# Varying a nanobody against TssE

The target was TssE, a type VI secretion system baseplate subunit from Neisseriaceae.

Target sequence: MDAALYEKLTGFYSDGLPLDGLPDGFQLVRSVLDNIQRILNSRSGSLKHLPDYGIPDLSMVYKNLPSSAHDLRYFMRKTLLKYEPRLRNLDIRLTESKDNIMVLCYQLECEIENAGAVVIDTYFMPEGTVSVKRSRA

Starting nanobody, numbered sequentially along the chain: EVQLVESGGRLVRTGGSLRLSCAASGSVSIINVMGWFRQAPGKEREVVALIDLAIDLLWHADFVKGRFTISRDNAKNTVYLQMNSLKPEDTAVYYCAAWRRAIRSYYWGQGTQVTVSS

The two are predicted to dock like this:
Amino acid sequence: MDAALYEKLTGFYSDGLPLDGLPDGFQLVRSVLDNIQRILNSRSGSLKHLPDYGIPDLSMVYKNLPSSAHDLRYFMRKTLLKYEPRLRNLDIRLTESKDNIMVLCYQLECEIENAGAVVIDTYFMPEGTVSVKRSRA
Amino acid sequence: EVQLVESGGRLVRTGGSLRLSCAASGSVSIINVMGWFRQAPGKEREVVALIDLAIDLLWHADFVKGRFTISRDNAKNTVYLQMNSLKPEDTAVYYCAAWRRAIRSYYWGQGTQVTVSS
Repeated sequence: MDAALYEKLTGFYSDGLPLDGLPDGFQLVRSVLDNIQRILNSRSGSLKHLPDYGIPDLSMVYKNLPSSAHDLRYFMRKTLLKYEPRLRNLDIRLTESKDNIMVLCYQLECEIENAGAVVIDTYFMPEGTVSVKRSRA
Repeated sequence: EVQLVESGGRLVRTGGSLRLSCAASGSVSIINVMGWFRQAPGKEREVVALIDLAIDLLWHADFVKGRFTISRDNAKNTVYLQMNSLKPEDTAVYYCAAWRRAIRSYYWGQGTQVTVSS
């Protein structure tokens, strides 16, 4: 399964780039990371027929640190494995932000089917947005 | 509108190195993907390397593996193609490309000629 649900329904990535015409390896990894970012920027309960799509409210996570950071890791793993089935062997580790400080950072160690081992950095901003990048090893 | 300005194309000897650059200006906030294509005489334009600037994802075609490297500056609006171990078959016009989200097509530069002599 080479495309995420959103991409299958629309025929496009979230930035409007079409699925066809891109190299397979670039398309696959880009599609997975785009979908992960979409899931992590969704709040659980906001989709009535998919109540476990997304993560808990970040304001509640910040209010209840440090224990909530471990809870968020658990919820991330559950929702990602369910709604991004191309991920395998997902392990999530809380990491320190080297730049600064107010940003929760998690590193996702996983395999993407037909793309091999991938390390993904996630940055949970205080404003509530989540940024996803391929880690520079 | 987005403008792409390529530079760096020239004549080099086999085994030589060359660095191409592409600066994007104008309405650049809508660009997430940039890269390099090339077209040799009598051949179709082909993708050489791509970068997704939002997620730091790089890709290189197999025919340039280990020899060419796409990169960007910290300002996010300039990409480079470092070309090493150049071969005569790398001779082509190299085009910078940027994906236009709003119109769902690529912006293209004017191209820069790279010629690799025996």

All structures and binding effects here were computed rather than measured, and they may be mistaken.

The first variant swapped the nanobody's aspartate 52 to valine and arginine 104 to phenylalanine. By the model, it was far less likely to bind than the start, which remained the working design. Asp52 in CDR2 had formed a salt bridge with the target's Arg30, while Arg104 in CDR3 only grazed target Gly16. Valine cannot pair with a charge, making the lost bridge the likelier cause, but the swaps were not separated and the variant had no reliable pose.

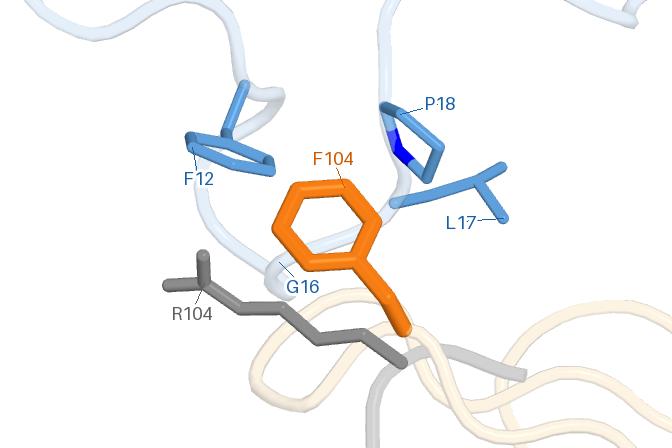
Arginine 104 to phenylalanine, laid onto the earlier pose, with the old side chain gray, the new one orange, and target Phe12, Gly16, Leu17 and Pro18 blue. Here and below, any dashes link polar atoms that lie close in one sampled model; only those that persist from model to model count as bonds in the text.

Changing leucine 57 to aspartate in CDR2 lowered the predicted chance of binding. Leu57 had rested against Phe26, Val29 and Arg30 on a target helix. The new contacts could not be established, but burying a charge on that largely greasy surface probably cost more than nearby Arg30 could repay.

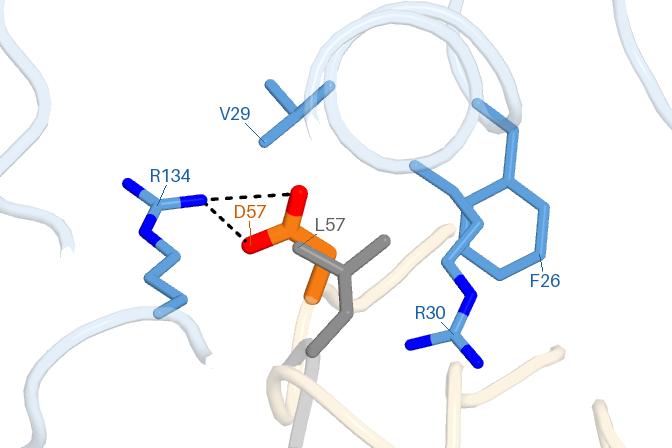
Leucine 57 to aspartate, with target Phe26, Val29, Arg30 and Arg134.

Leucine 57 to glutamine also left the nanobody less likely to bind than the working design, according to the model. Its placement was again uncertain. Since glutamine is neutral, the two results suggested that the helix preferred a hydrophobic partner, and that charge was not the whole problem.

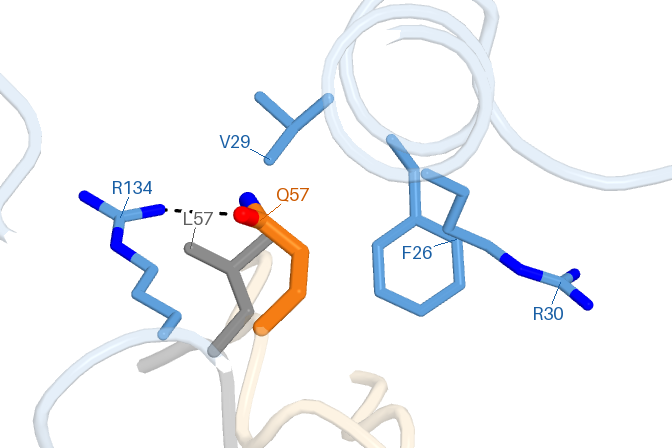
Leucine 57 to glutamine, with target Phe26, Val29, Arg30 and Arg134.

Two CDR2 swaps came together next, leucine 50 to valine and alanine 54 to proline, and the model judged binding less likely. Leu50 had touched the target's Pro23 and Phe26, and Ala54 had made a backbone hydrogen bond to target Lys133. Valine has a shorter reach and proline restricts the backbone, so either could have been responsible. No dependable pose emerged.

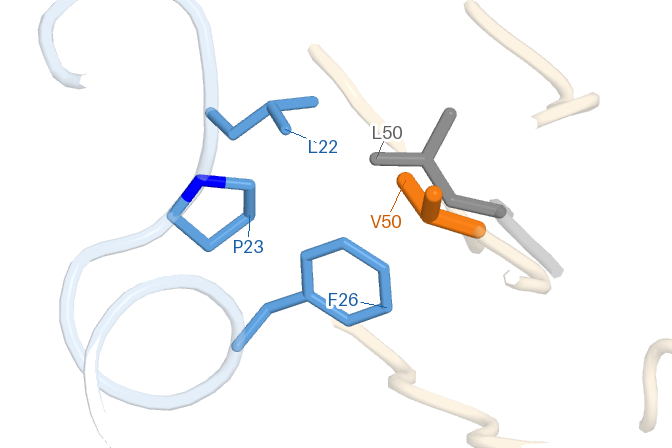
Leucine 50 to valine, with target Leu22, Pro23 and Phe26.

With tryptophan 59 changed to phenylalanine, binding was predicted to be less likely. This CDR2 tryptophan had also lain against target Pro23 and Phe26. The variant could not be placed with confidence, but a single ring may have covered too little of that patch.

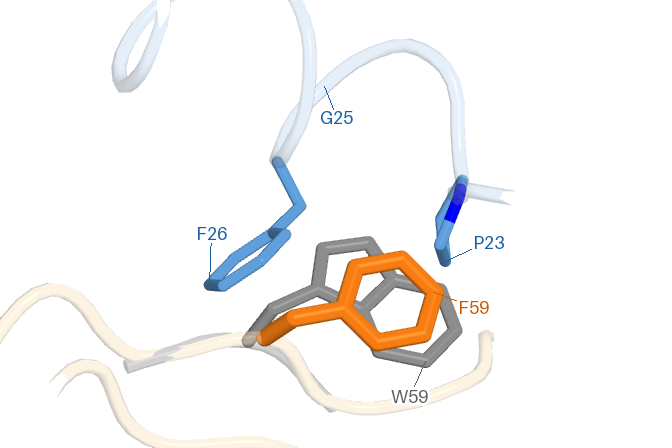
Tryptophan 59 to phenylalanine, laid onto the earlier pose, with target Pro23, Gly25 and Phe26.

Tryptophan 59 to valine made the nanobody far less likely to bind in the model, and gave no trustworthy pose. Valine is hydrophobic but small and has no ring. The steeper fall suggested that target Pro23 and Phe26 needed a broad, flat surface opposite them.

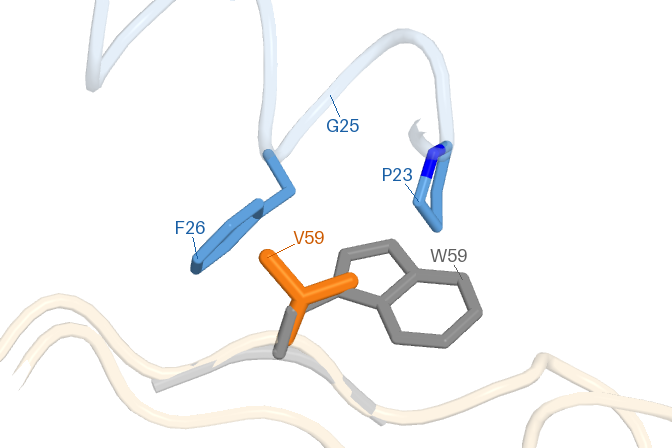
Tryptophan 59 to valine, laid onto the earlier pose, with target Pro23, Gly25 and Phe26.

Another variant combined tryptophan 59 to leucine with tryptophan 99 to serine. Its modelled chance of binding fell far below that of the working design. Trp99 in CDR3 had covered the target's Gly16, Leu17 and Pro18, so two large contact surfaces shrank at once, and the resulting pose was unclear. The earlier results at position 59 made leucine a plausible cause, though serine's share remained unknown.

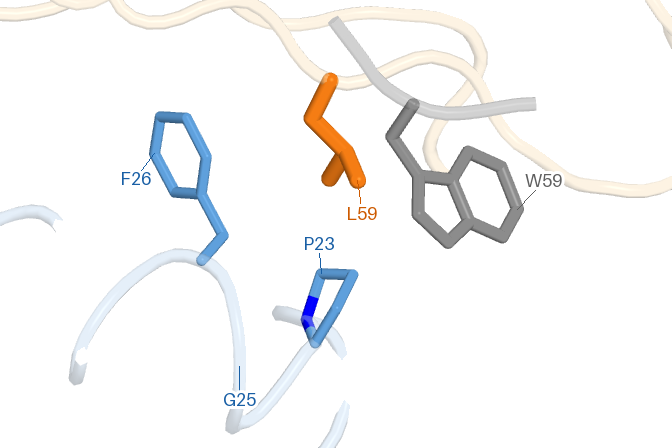
Tryptophan 59 to leucine, with target Pro23, Gly25 and Phe26.

Swapping aspartate 56 to tyrosine in CDR2 made binding less likely, by the model. Asp56 had formed a salt bridge with target Arg136. Where the tyrosine would sit was unresolved, but a neutral ring presumably could not replace that attraction.

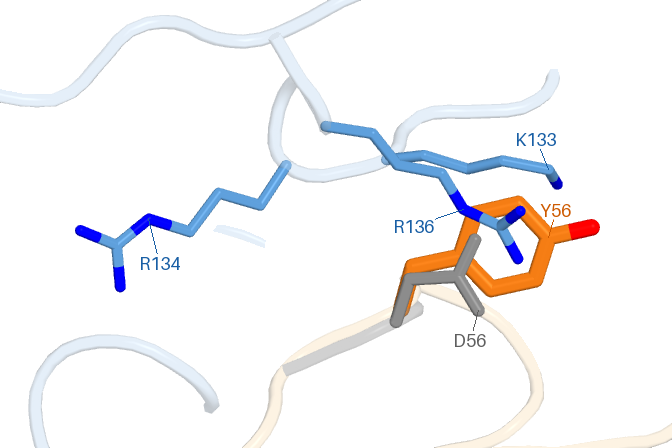
Aspartate 56 to tyrosine, with target Lys133, Arg134 and Arg136.

Tryptophan 99 to leucine left the predicted likelihood of binding about the same, and the swap was not kept. Leucine held on to target Leu17 but gave up Gly16 and Pro18. Those contacts apparently mattered little, so this tryptophan seemed easier to replace than Trp59.

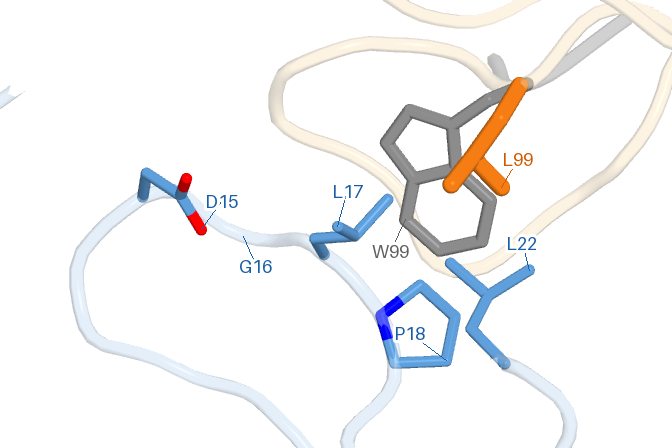
Tryptophan 99 to leucine, with target Asp15, Gly16, Leu17, Pro18 and Leu22.

Arginine 101 to lysine, in CDR3, gave a variant that the model found more likely to bind, and it became the working design. Neither side chain touched the target consistently, so direct contacts did not explain the gain. The nanobody did shift, with its Trp99 leaving target Gly16 and meeting Asp20 and Leu22, which may have been a better fit.

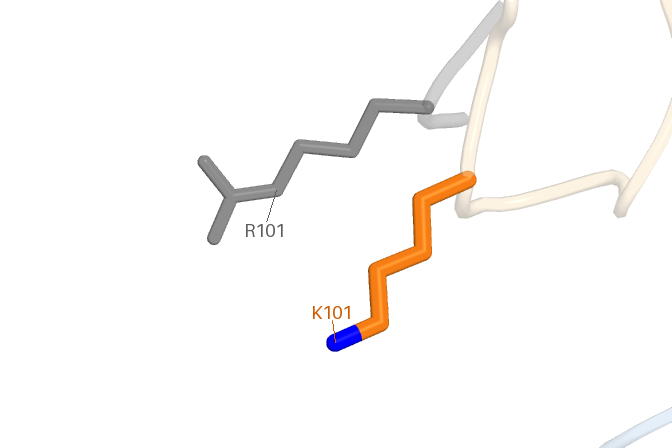
Arginine 101 to lysine, with the old binder laid onto the new pose and no target residue near enough to draw.

On that background, asparagine 32 to tyrosine was paired with isoleucine 55 to glutamate. The pair was predicted to be far less likely to bind. Asn32 in CDR1 had made no lasting contact, whereas Ile55 in CDR2 had leaned on target Arg30 and Leu33 and shared a backbone hydrogen bond with Arg134. A charge beside Leu33 could have been costly, but with two swaps and no reliable pose, the tyrosine could not be excluded.

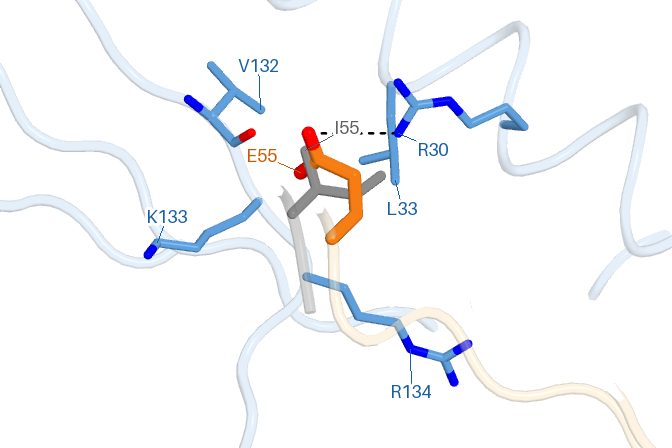
Isoleucine 55 to glutamate, with target Arg30, Leu33, Val132, Lys133 and Arg134.

Isoleucine 55 to leucine made no real difference to the modelled chance of binding, so isoleucine stayed. Leucine kept the contacts with target Arg30 and Leu33 and the backbone bond to Arg134. The site seemed indifferent to where this hydrophobic side chain branched.

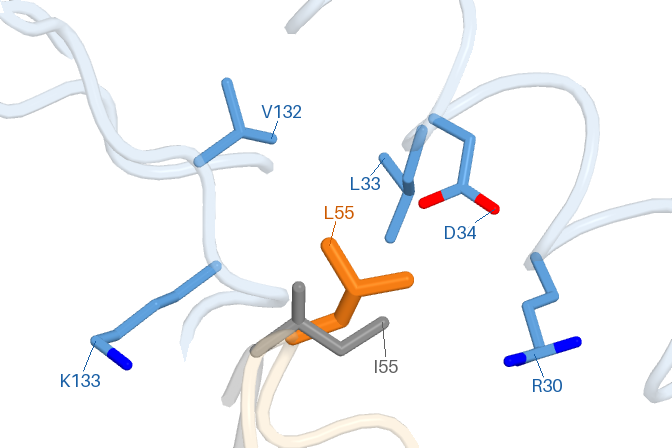
Isoleucine 55 to leucine, with target Arg30, Leu33, Asp34, Val132 and Lys133.

After a swap of isoleucine 51 to proline, the model rated binding far less likely. Ile51 had only brushed target Phe26, which seemed too little to explain the drop. Proline removes a backbone hydrogen bond donor and may have distorted CDR2 between Leu50 and Asp52, although there was no firm pose to confirm this.

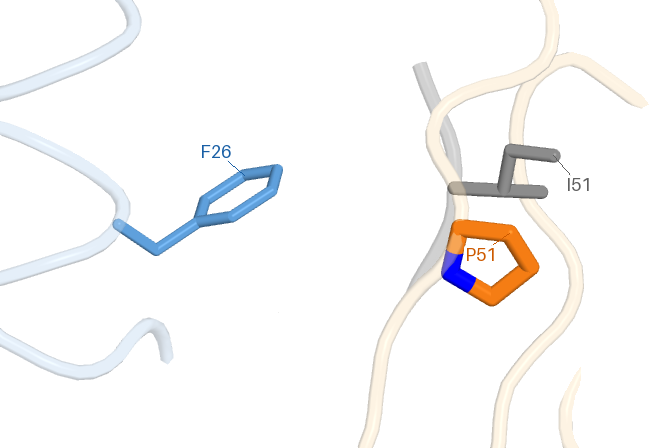
Isoleucine 51 to proline, with target Phe26.

Lysine 101 to aspartate raised the predicted likelihood of binding and was carried into the working design. Where lysine had lacked a steady partner, aspartate formed a salt bridge with target Arg30, the probable source of the gain. Elsewhere, the nanobody's Val33 met target Leu22, while its Arg72 came near target Lys133, a potentially unfavorable pairing of positive charges.

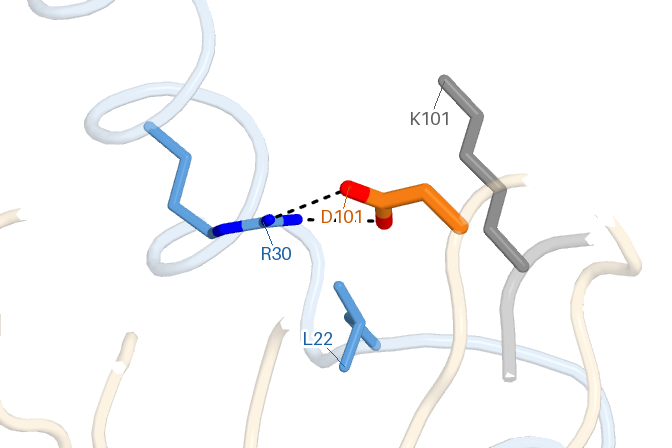
Lysine 101 to aspartate, with target Leu22 and Arg30.

With leucine 58 changed to proline in CDR2, the nanobody was about as likely to bind as before, by the model, and the working design stood. Both residues sat against target Arg134. The backbone here apparently accommodated a proline, unlike that at position 51.

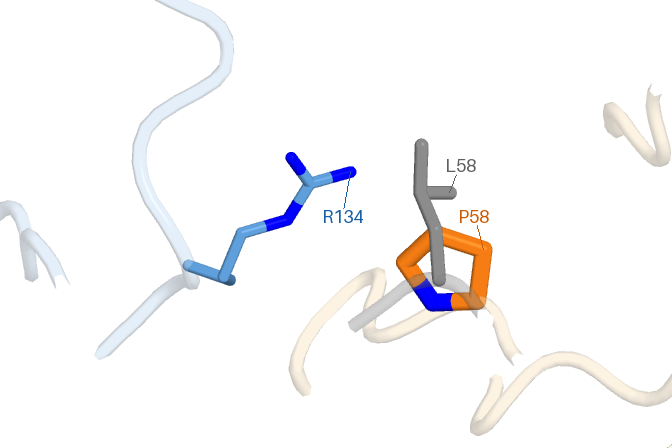
Leucine 58 to proline, with target Arg134.

Isoleucine 55 to threonine together with leucine 58 to proline made binding more likely in the model, and both swaps were kept. Thr55 preserved the contact with target Leu33 and the backbone bond to Arg134, Pro58 still touched Arg134, and the nanobody's Leu57 now reached Leu33 too. Because proline alone had changed little, the gain pointed to threonine, possibly in cooperation with it. The smaller side chain may have given Leu57 room to settle.

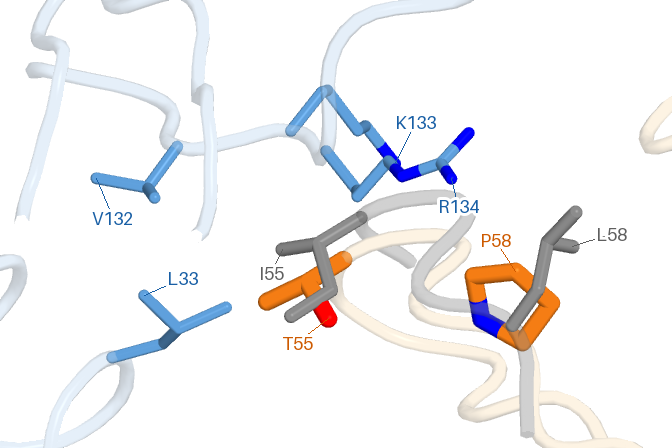
Isoleucine 55 to threonine and leucine 58 to proline, with target Leu33, Val132, Lys133 and Arg134.

That variant was the best overall, predicted to be far more likely to bind than the start, from which it differed by Thr55, Pro58 and Asp101.

Final sequence: EVQLVESGGRLVRTGGSLRLSCAASGSVSIINVMGWFRQAPGKEREVVALIDLATDLPWHADFVKGRFTISRDNAKNTVYLQMNSLKPEDTAVYYCAAWRDAIRSYYWGQGTQVTVSS

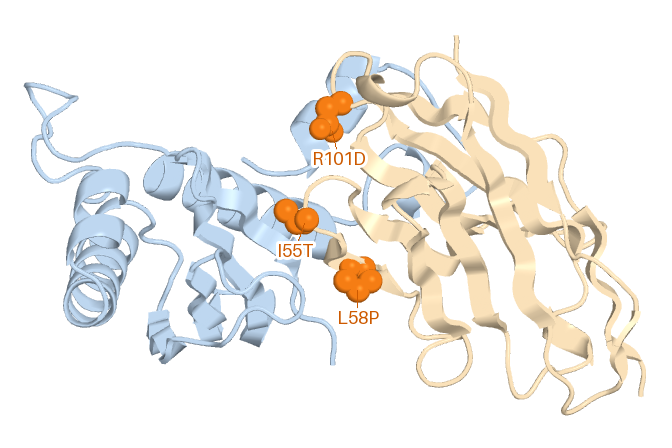
The whole final complex, with the target pale blue, the nanobody pale orange and the side chains that differ from the start as orange spheres.

Against TssE, the predictions favored a binder anchored by CDR2. Its hydrophobic face had Trp59 and Leu50 over target Pro23 and Phe26, and Leu57 along the helix from Phe26 to Leu33. Acidic side chains answered the target's arginines, with Asp52 and Asp101 at Arg30 and Asp56 at Arg136. Binder positions 54 and 55 supplied backbone hydrogen bonds to target Lys133 and Arg134, and a compact threonine at 55 did best, alongside Pro58. Position 99 accepted either tryptophan or leucine.

The predictions argued against shrinking Trp59, making position 57 polar, removing the charge at 56, leaving a positive charge at 101 or placing proline at 51. Valine at 50 or 52, proline at 54 and glutamate at 55 also looked unfavorable, though each was seen only alongside another swap.